Client: The target is the DnaA regulatory inactivator Hda, from the Klebsiella/Raoultella group.

Target sequence: MGYVPLDKRTWFVPEVLEGMEQLSLVCIDNIECAAGDEPWEMAIFNLYNRILESGKTRLLITGDSPPRQLNLGLADLASRLDWGQIYKLQPLSDEDKLQALQLRARLRGFEMPEDVCRFLLKRLDREMRSLFMTLDQLDRASITAQRKLTIPFVKEILKL

Starting minibinder: EIEIKLDFTEEVLKKLLEEFLDSGGRSPRVINAFINLIIRAKNGGSINSPAIILYVDPKDEEEQ

Predicted starting complex, target first:
Amino acid sequence: MGYVPLDKRTWFVPEVLEGMEQLSLVCIDNIECAAGDEPWEMAIFNLYNRILESGKTRLLITGDSPPRQLNLGLADLASRLDWGQIYKLQPLSDEDKLQALQLRARLRGFEMPEDVCRFLLKRLDREMRSLFMTLDQLDRASITAQRKLTIPFVKEILKL
Amino acid sequence: EIEIKLDFTEEVLKKLLEEFLDSGGRSPRVINAFINLIIRAKNGGSINSPAIILYVDPKDEEEQ
């Protein structure tokens, strides 16, 4: 996969996008950061067109505004983005967060008990990045200790 | 005019999220984007598009 964090675009050159249309996934993160940067805007536009031609690559773009409100200098890029599927990210409900934790656990190869998930959501920072990092910590501790994840064990690991 | 040959199905989205996380990806926007899309796919099927653009209202980011 290709990951392009445009908030850090000064660490790269736009030419890093060449050939990414051969990958299964390209994520362009924080596209608003490239607004008015002509070389980056042109490179993204050309990549989008190569992806359409190849038909191999899924493109995921994040930003802080719909395409028409990004103040992009290249009108062709704004038009191309506007023809994609555009969604506003919705805040996750507690039930959504619970499902996401259980999904992450299954992807790591273990089952997260629902009572543990609800305990974490009640007691910890409810931001999904932080919750996933905690889940990774609990998985490693459970494997090392050869113990099932229970609320008492979780309290012990997290020093609650 | 251009027909999209690849769908964003629930199973595809799950695999893509796993790949992102395993590569060391930690972007909150990308993680939340995948979760939003997986929930949508569970409720309504696949997204037939060459590209998905997800935007977050900055106010909503503060509340997370």
């Amino acid at each position: 996969m290709g990951y392009v964090p445009l908030d850090k675009r000064t660490w790269f050159v736009p030419e890093v996008l060449e050939g990414m249309e051969q990958l299964s996934l390209v994520c362009i993160d924080n596209i608003e950061c490239a607004a008015g940067d002509e070389p980056w805007e042109m490179a993204i536009f050309n990549l989008y067109n190569r992806i359409l031609e190849s038909g191999k690559t899924r493109l995921l773009i994040t930003g802080d505004s719909p395409p028409r409100q990004l103040n992009l200098g290249l009108a062709d890029l704004a038009s191309r983005l506007d023809w994609g599927q555009i969604y506003k990210l919705q805040p996750l409900s507690d039930e959504d967060k619970l499902q996401a934790l259980q999904l992450r656990a299954r992807l790591r190869g273990f089952e997260m008990p629902e009572d543990v998930c609800r305990f974490l959501l009640k007691r910890l920072d409810r931001e999904m990045r932080s919750l996933f990092m905690t889940l990774d910590q609990l998985d490693r501790a459970s494997i090392t200790a050869q113990r099932k994840l229970t609320i008492p064990f979780v309290k012990e690991i997290l020093k609650l | 005019e251009i027909e999209i040959k690849l769908d964003f199905t629930e199973e595809v989205l799950k695999k893509l999220l796993e790949e992102f996380l395993d590569s060391g990806g930690r972007s909150p926007r990308v993680i939340n984007a995948f979760i939003n899309l997986i929930i949508r796919a569970k409720n309504g099927g696949s997204i037939n598009s060459p590209a998905i653009i997800l935007y977050v209202d900055p106010k909503d980011e503060e509340e997370q």

Consultant: Every structure and binding effect here is predicted by computer rather than measured.

Client: Is p.Ile31Leu + p.Tyr55His an upgrade over the starting binder?

Consultant: No, it's predicted to be a sideways move, so the starting design stays. Binder Leu31 still touches target Phe132 and adds Arg129. On the binder's strand, His55 keeps the backbone hydrogen bonds to target Tyr87 and Leu89, although its smaller ring stops packing against Ile86 and Tyr87.

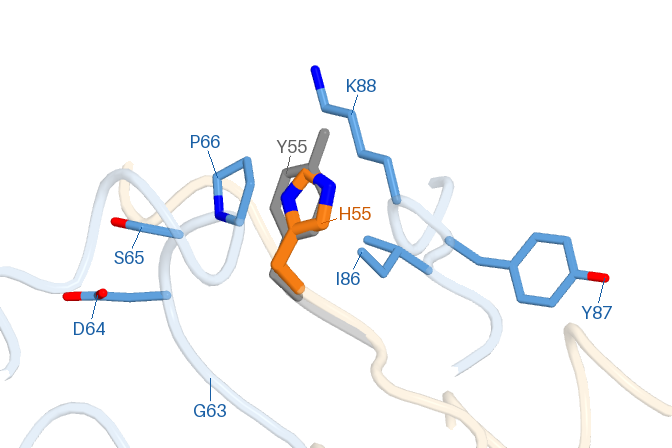
Binder p.Tyr55His, old side chain gray and new orange, with target residues including Ser65, Pro66 and Lys88 in blue. Here and below, any dashes link polar atoms that lie close in one sampled model; some don't hold up in repeat predictions, and the text doesn't count them.

Client: Is p.Ser49Pro + p.Val56Ile + p.Asp57Met deleterious to binding?

Consultant: Yes, strongly so in the prediction. Binder positions 49 and 56 keep their partners, but uncharged Met57 loses the aspartate's salt bridge to target Lys88. That may contribute, as may proline stiffening the loop before the strand.

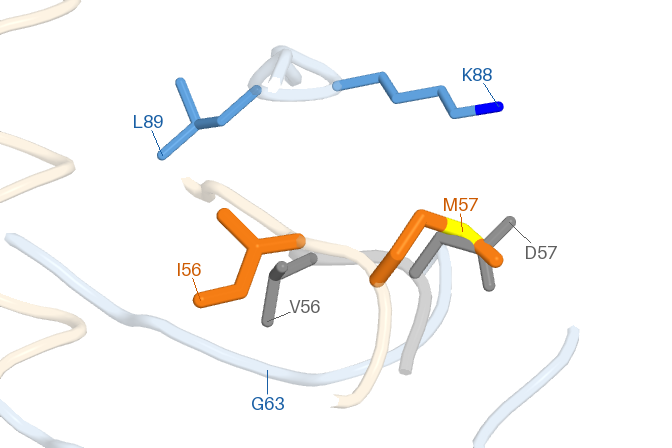
Binder p.Val56Ile + p.Asp57Met with target Gly63, Lys88 and Leu89.

Client: Estimate whether p.Leu21Trp + p.Tyr55Glu improves, impairs or maintains binding.

Consultant: Likely maintains, by the prediction. Binder Trp21 reaches further, adding target Arg129, Met133 and a hydrogen bond to Asp136. Glu55 abandons the tyrosine's site and pairs with the backbone of target Gly63, suggesting the strand slips. Gain and loss may cancel.

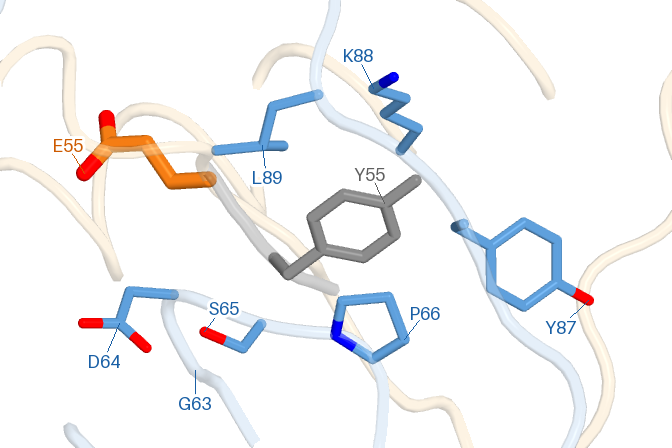
Binder p.Tyr55Glu with target Gly63, Tyr87 and Leu89.

Client: Is p.Asp7Trp + p.Arg29Tyr + p.Ile53Leu bad news for binding?

Consultant: No, the prediction is neither good nor bad. Binder Tyr29 gives up a salt bridge to target Glu32 and a hydrogen bond to Asn30, perhaps offset by Trp7 reaching target Gly55 and Lys56. Binder Leu53 stays in the hydrophobic pocket formed by target Ile61, Pro67 and Leu81.

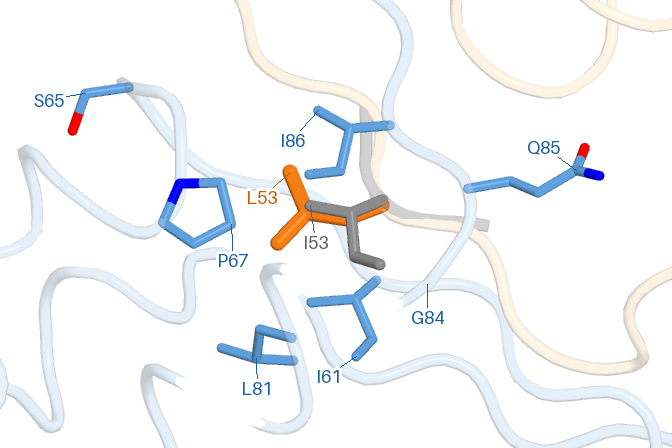
Binder p.Ile53Leu with target Ile61, Pro67 and Leu81.

Client: Is p.Lys5Asn + p.Ser27Asn expected to increase affinity?

Consultant: No; a large decrease is expected. Binder position 5 has no lasting contact either way, and Asn27 keeps the hydrogen bond to target Asp29 while adding one to Tyr3. Nearby, binder Leu6 loses some packing and Arg29 its bond to target Asn30, but the contacts don't explain so large a drop.

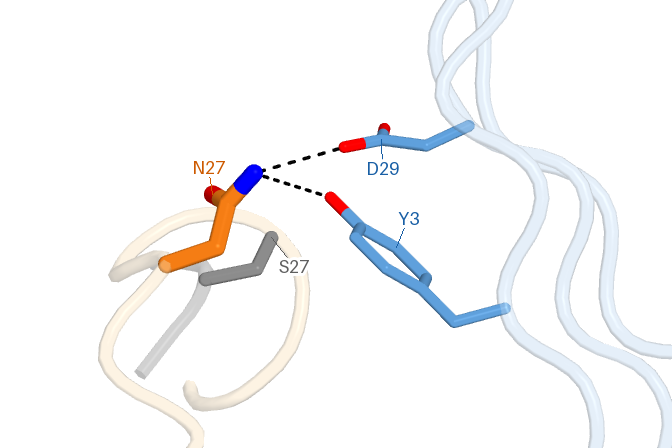
Binder p.Ser27Asn with target Tyr3 and Asp29.

Client: What does p.Phe20Tyr + p.Arg29Gly + p.Asn32Gly do to affinity?

Consultant: Lowers it sharply, as modelled. Binder Tyr20 still lies against target Met1 and Tyr3, but Gly29 forfeits the bonds to target Asn30 and Glu32. Tyrosine at 29 loses those too in a neutral round, so I suspect the two flexible glycines also weaken the binder's second helix.

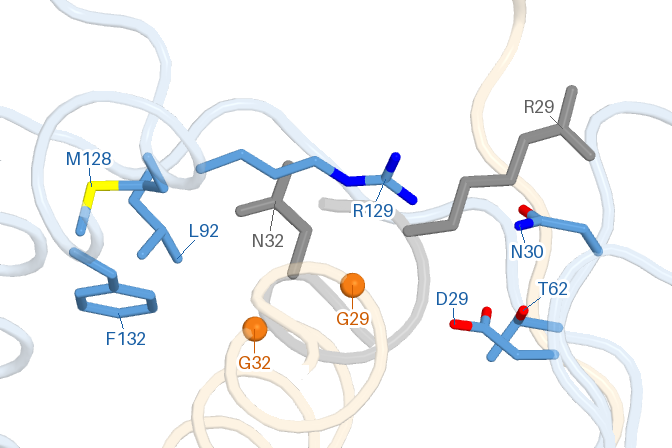
Binder p.Arg29Gly + p.Asn32Gly with target Asn30, Thr62, Arg129 and Phe132.

Client: Is p.Asn32Asp + p.Ile52Phe + p.Val56Tyr an upgrade over the best design so far?

Consultant: No, it's a predicted downgrade. Binder Phe52 drops the backbone pairing with target Leu59 and Ile61 and enters the pocket normally occupied by binder position 53. Tyr56 loses the backbone bond to target Gly63, while binder Asp32 remains peripheral. The bulky rings seem to push the strand out of register.

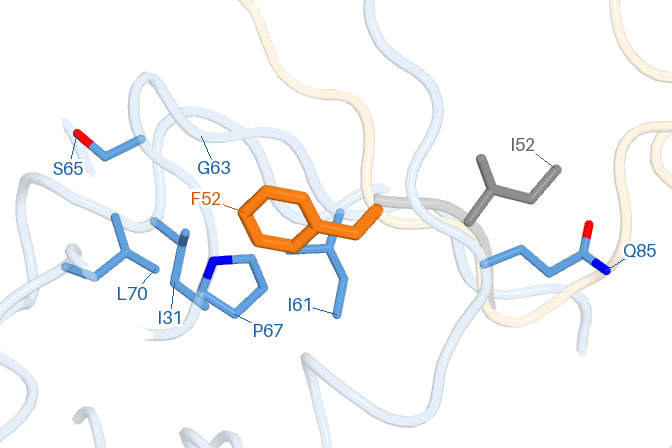
Binder p.Ile52Phe with target Ile61, Pro67 and Leu70.

Client: Is p.Asn32Ala + p.Ile38Pro + p.Arg40Leu deleterious to binding?

Consultant: Yes, it's computed to be deleterious. Binder Ala32 settles against target Leu92, but Leu40 cannot make the arginine's hydrogen bond to target Tyr87. Binder Ile38 only grazes the target, so any harm from proline there probably comes from disrupting the second helix.

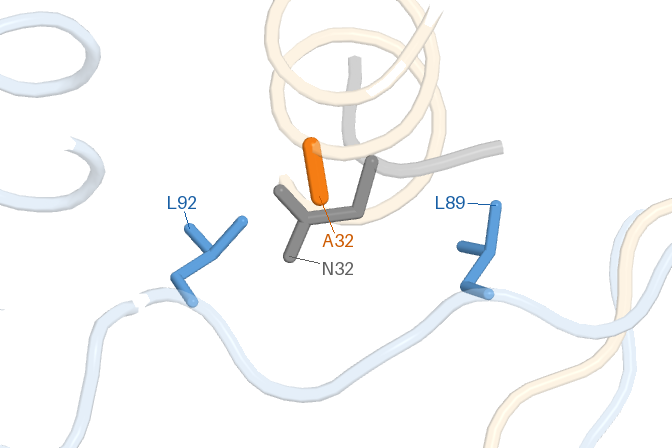
Binder p.Asn32Ala with target Leu89 and Leu92, the old binder overlaid on the new pose.

Client: Would p.Ala51Val + p.Ile53Phe improve, impair or maintain binding?

Consultant: It's predicted to improve it, and both mutations carry forward into the new best design so far. Binder Phe53 extends across the pocket, adding target Ile31, Pro66 and Leu70. Val51 stays against target Tyr48 and Leu59 but loses a backbone bond to Gln85. Fuller hydrophobic packing is a plausible cause, though neither mutation is tested alone.

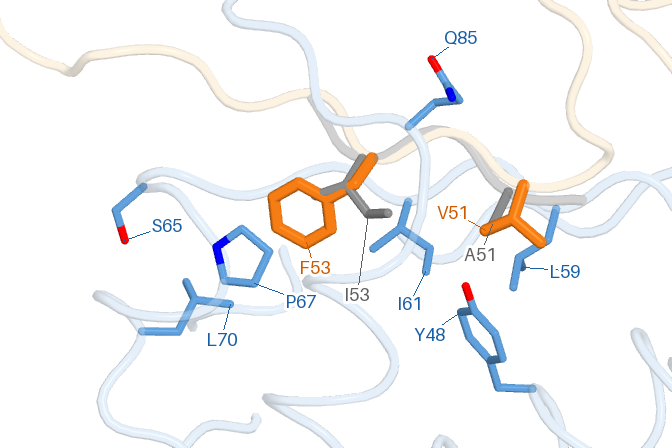
Binder p.Ala51Val + p.Ile53Phe with target Tyr48, Leu59, Pro67 and Leu70.

Client: Is p.Val30Leu + p.Ile35Ala + p.Tyr55Lys bad news for binding?

Consultant: Yes, the prediction is bad news. Binder Lys55 puts a positive charge near target Lys88, inviting repulsion, and sheds packing against Ile86 and Tyr87. Shrinking binder Ile35 trades target Ala100 for Met128, and Leu30 reaching target Tyr3 apparently doesn't compensate.

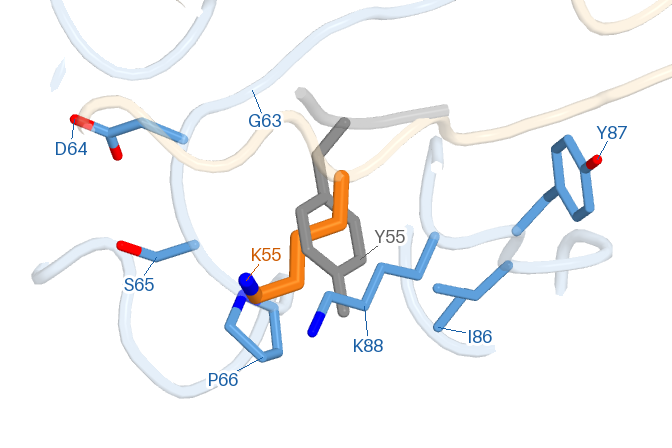
Binder p.Tyr55Lys with target Ser65, Pro66 and Lys88.

Client: Is p.Ile52Lys + p.Asp57Val expected to increase affinity?

Consultant: No; a decrease is expected. Binder Lys52 preserves the backbone pairing but loses contact with target Leu60, a greasy neighbor that probably suits isoleucine better. Binder Val57 rests against target Lys88, which the aspartate only brushes in the best design so far.

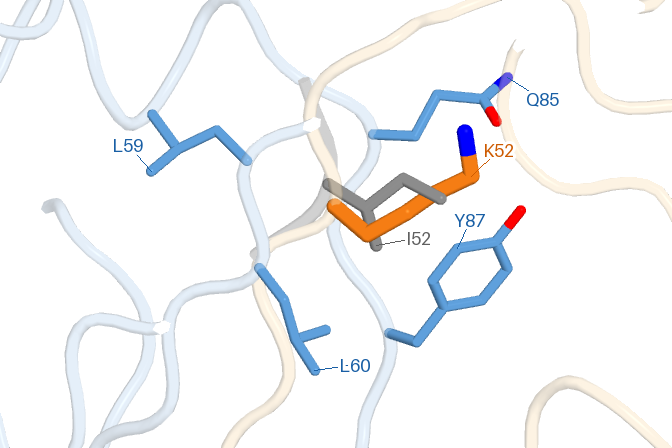
Binder p.Ile52Lys with target Leu59, Leu60 and Tyr87.

Client: What does p.Phe20Met + p.Asn36His do to affinity?

Consultant: Lowers it, in the prediction. Both positions keep their partners, with binder Met20 adding target Cys27 and binder His36 adding target Leu92, so the local contacts offer no explanation. Elsewhere, binder Arg40 and Lys42 lose hydrogen bonds to the target, which may matter.

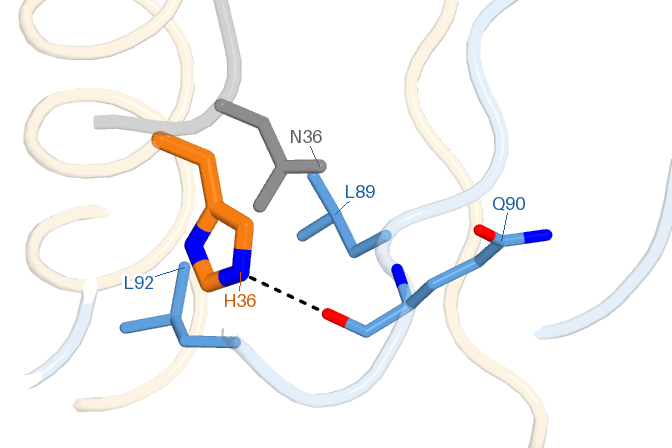
Binder p.Asn36His with target Leu89, Gln90 and Leu92.

Client: Is p.Ile47Glu + p.Tyr55Phe an upgrade for binding?

Consultant: No, it's a computed downgrade. Binder Phe55 reproduces the tyrosine's contacts, so suspicion falls on Glu47 in the loop. It gains a hydrogen bond to target Tyr87 but loses Gln85, and brings charge where a hydrophobic side chain used to sit.

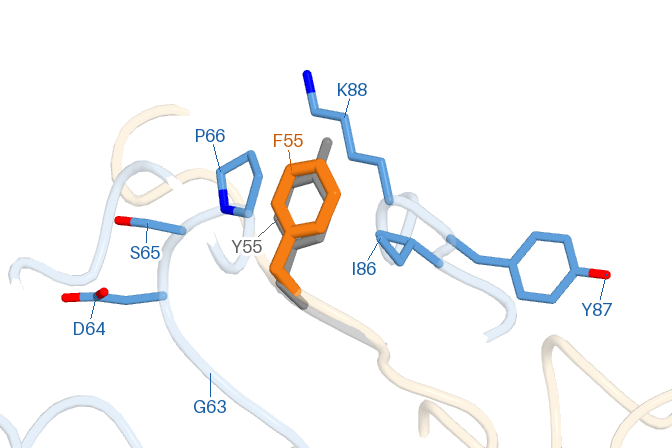
Binder p.Tyr55Phe with target Pro66, Ile86 and Lys88.

Client: Is p.Phe8Trp + p.Pro28Asn + p.Phe53Tyr deleterious to binding?

Consultant: No; it's predicted to be advantageous, and all three join the best design so far. Binder Trp8 touches target Leu59 as well as Arg58. Asn28 replaces a proline that has no lasting contact and hydrogen-bonds to the backbone of target Met128 and Arg129. Binder Tyr53 keeps the pocket packing while its hydroxyl bonds to the backbone of target Ser65. Any of these could contribute.

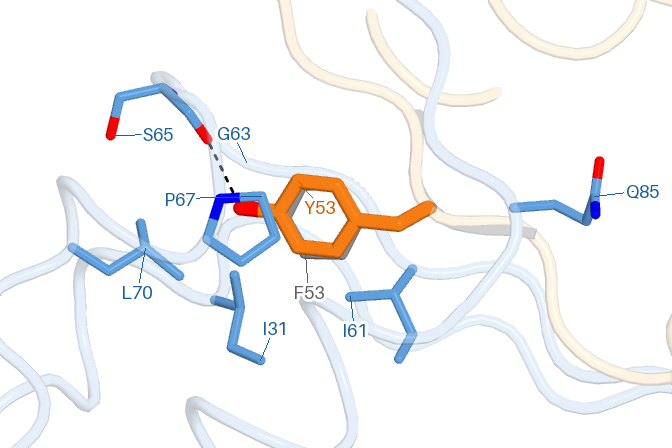
Binder p.Phe53Tyr with target Ile61, Ser65, Pro67 and Leu70.

Client: Estimate the effect of p.Glu18Val + p.Ser46Trp on binding.

Consultant: It's expected to maintain it, so neither is kept. Binder Val18 sits against target Leu107, which the glutamate only skims, and binder Trp46 finds no steady partner where serine brushes target Tyr87. Both positions look peripheral.

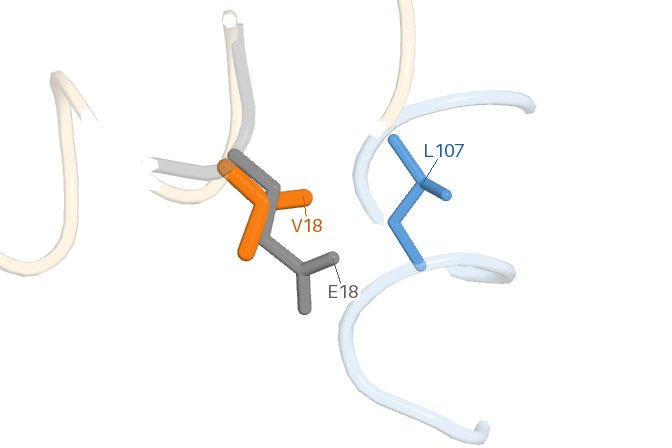
Binder p.Glu18Val with target Leu107.

Client: Is p.Tyr53Thr + p.Tyr55Trp bad news for binding?

Consultant: No, neither good nor bad as modelled, and the tyrosines stay. Binder Thr53 retains only target Ile61 from its pocket packing, while Trp55 gains target Asp64 and stops packing against Ile86 and Tyr87. Both keep their backbone pairing, which may matter more than filling the pocket.

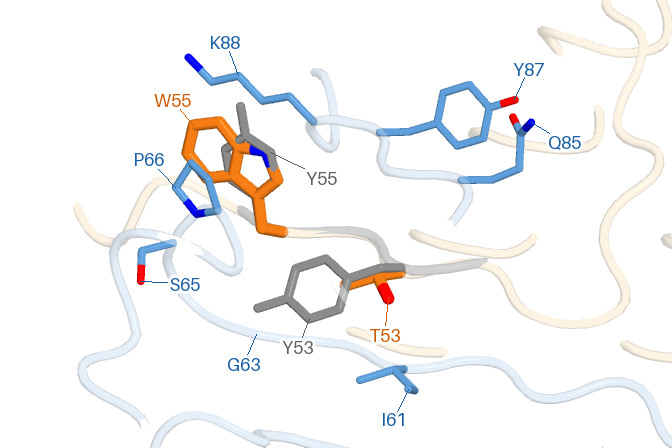
Binder p.Tyr53Thr + p.Tyr55Trp with target Ile61, Pro66 and Lys88.

Client: Is p.Leu21Met + p.Ala33Ile expected to increase affinity?

Consultant: No; a steep decrease is expected. In the binder's first helix, Met21 leaves target Arg104 and Phe132 for Leu107, although the improved p.Ala51Val + p.Ile53Phe design shows that same shift. Binder Ile33 presses against target Leu60, Thr62 and Leu89, where alanine hardly touches. It may act as a wedge, but contacts alone don't settle this.

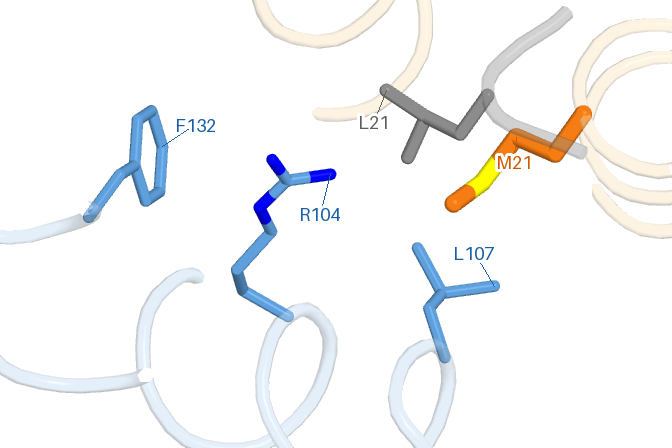
Binder p.Leu21Met with target Arg104, Leu107 and Phe132.

Client: What does p.Val51Thr + p.Tyr53His do to affinity?

Consultant: Nothing meaningful; predicted affinity holds steady, and neither is adopted. Binder Thr51 adds a hydrogen bond to target Tyr48 and restores backbone pairing with Gln85. Binder His53 fills less of the pocket but still bonds to the backbone of target Ser65. Polar gains may balance the lost packing.

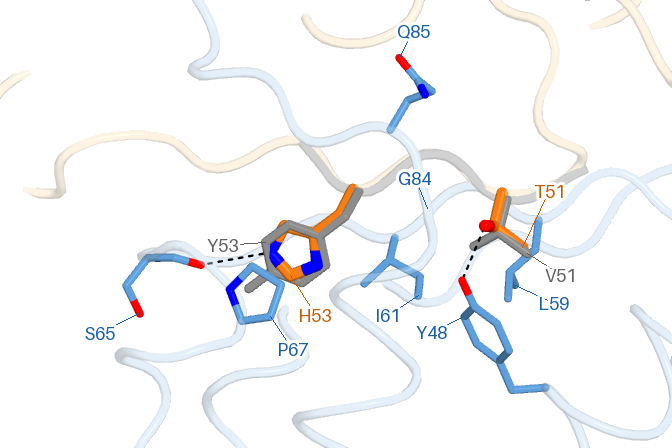
Binder p.Val51Thr + p.Tyr53His with target Tyr48, Ser65 and Gln85.

Client: Is p.Phe20His + p.Phe34Leu + p.Ile52Ser an upgrade over the best design so far?

Consultant: No, it's a large predicted downgrade. Binder His20 loses target Met1, Leu34 loses target Leu25 and Cys27, and Ser52 loses target Leu60 and Tyr87. Backbone pairing survives, so the likely cost is stripping hydrophobic contact from several places at once.

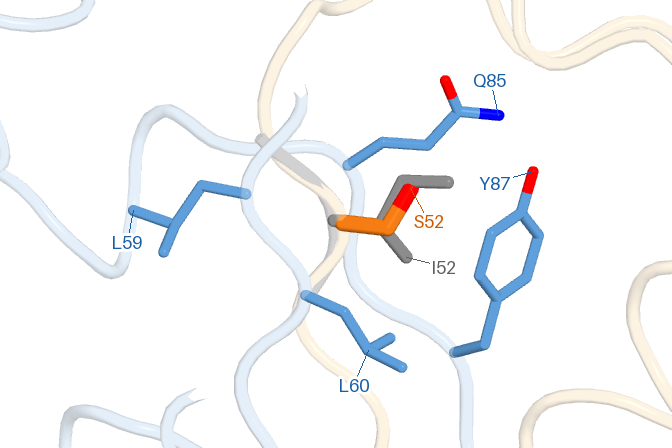
Binder p.Ile52Ser with target Leu59, Leu60 and Tyr87.

Client: Which design comes out best overall?

Consultant: The one carrying p.Phe8Trp + p.Pro28Asn + p.Ala51Val + p.Ile53Tyr. It's predicted to bind better than the start, and its interface is modelled with confidence.

Final sequence: EIEIKLDWTEEVLKKLLEEFLDSGGRSNRVINAFINLIIRAKNGGSINSPVIYLYVDPKDEEEQ

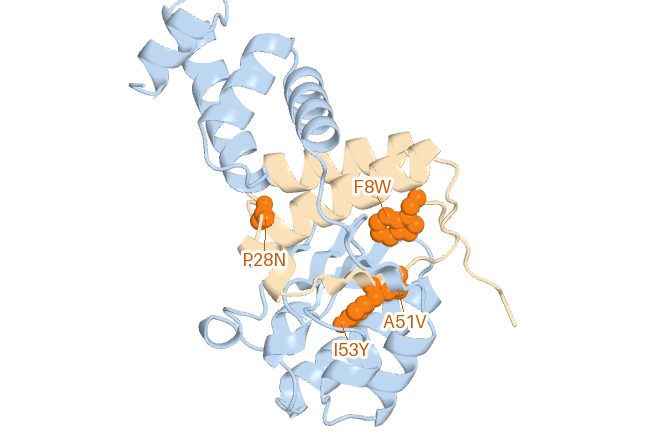
The whole final complex, target pale blue and binder pale orange, with side chains that differ from the start as orange spheres.

Client: What does this target want from a binder?

Consultant: The predictions favor a strand around binder positions 51 to 56 that pairs with target Leu59, Ile61 and Gly63 on one side, and Gln85, Tyr87 and Leu89 on the other. Since mutations come in groups, individual preferences are inferences.

On that binder strand, they favor isoleucine at 52, against target Leu60 and Tyr87; rounds with phenylalanine, lysine or serine there all fare worse. Binder Tyr53, accompanied by Val51, combines pocket packing with a hydrogen bond, though smaller residues at 53 appear in neutral rounds. Position 55 tolerates several replacements for tyrosine, but positive charge beside target Lys88 looks unfavorable.

Elsewhere on the binder, the favored design has hydrophobic Trp8, Phe20, Leu21, Phe34, Ile35 and Ile47 for packing, and polar Ser27, Asn28, Arg29 and Asn36 for hydrogen bonds. The predictions argue against glycine or proline within the second helix, bulk at 33 or 56, and swapping hydrophobic anchors for small or polar side chains.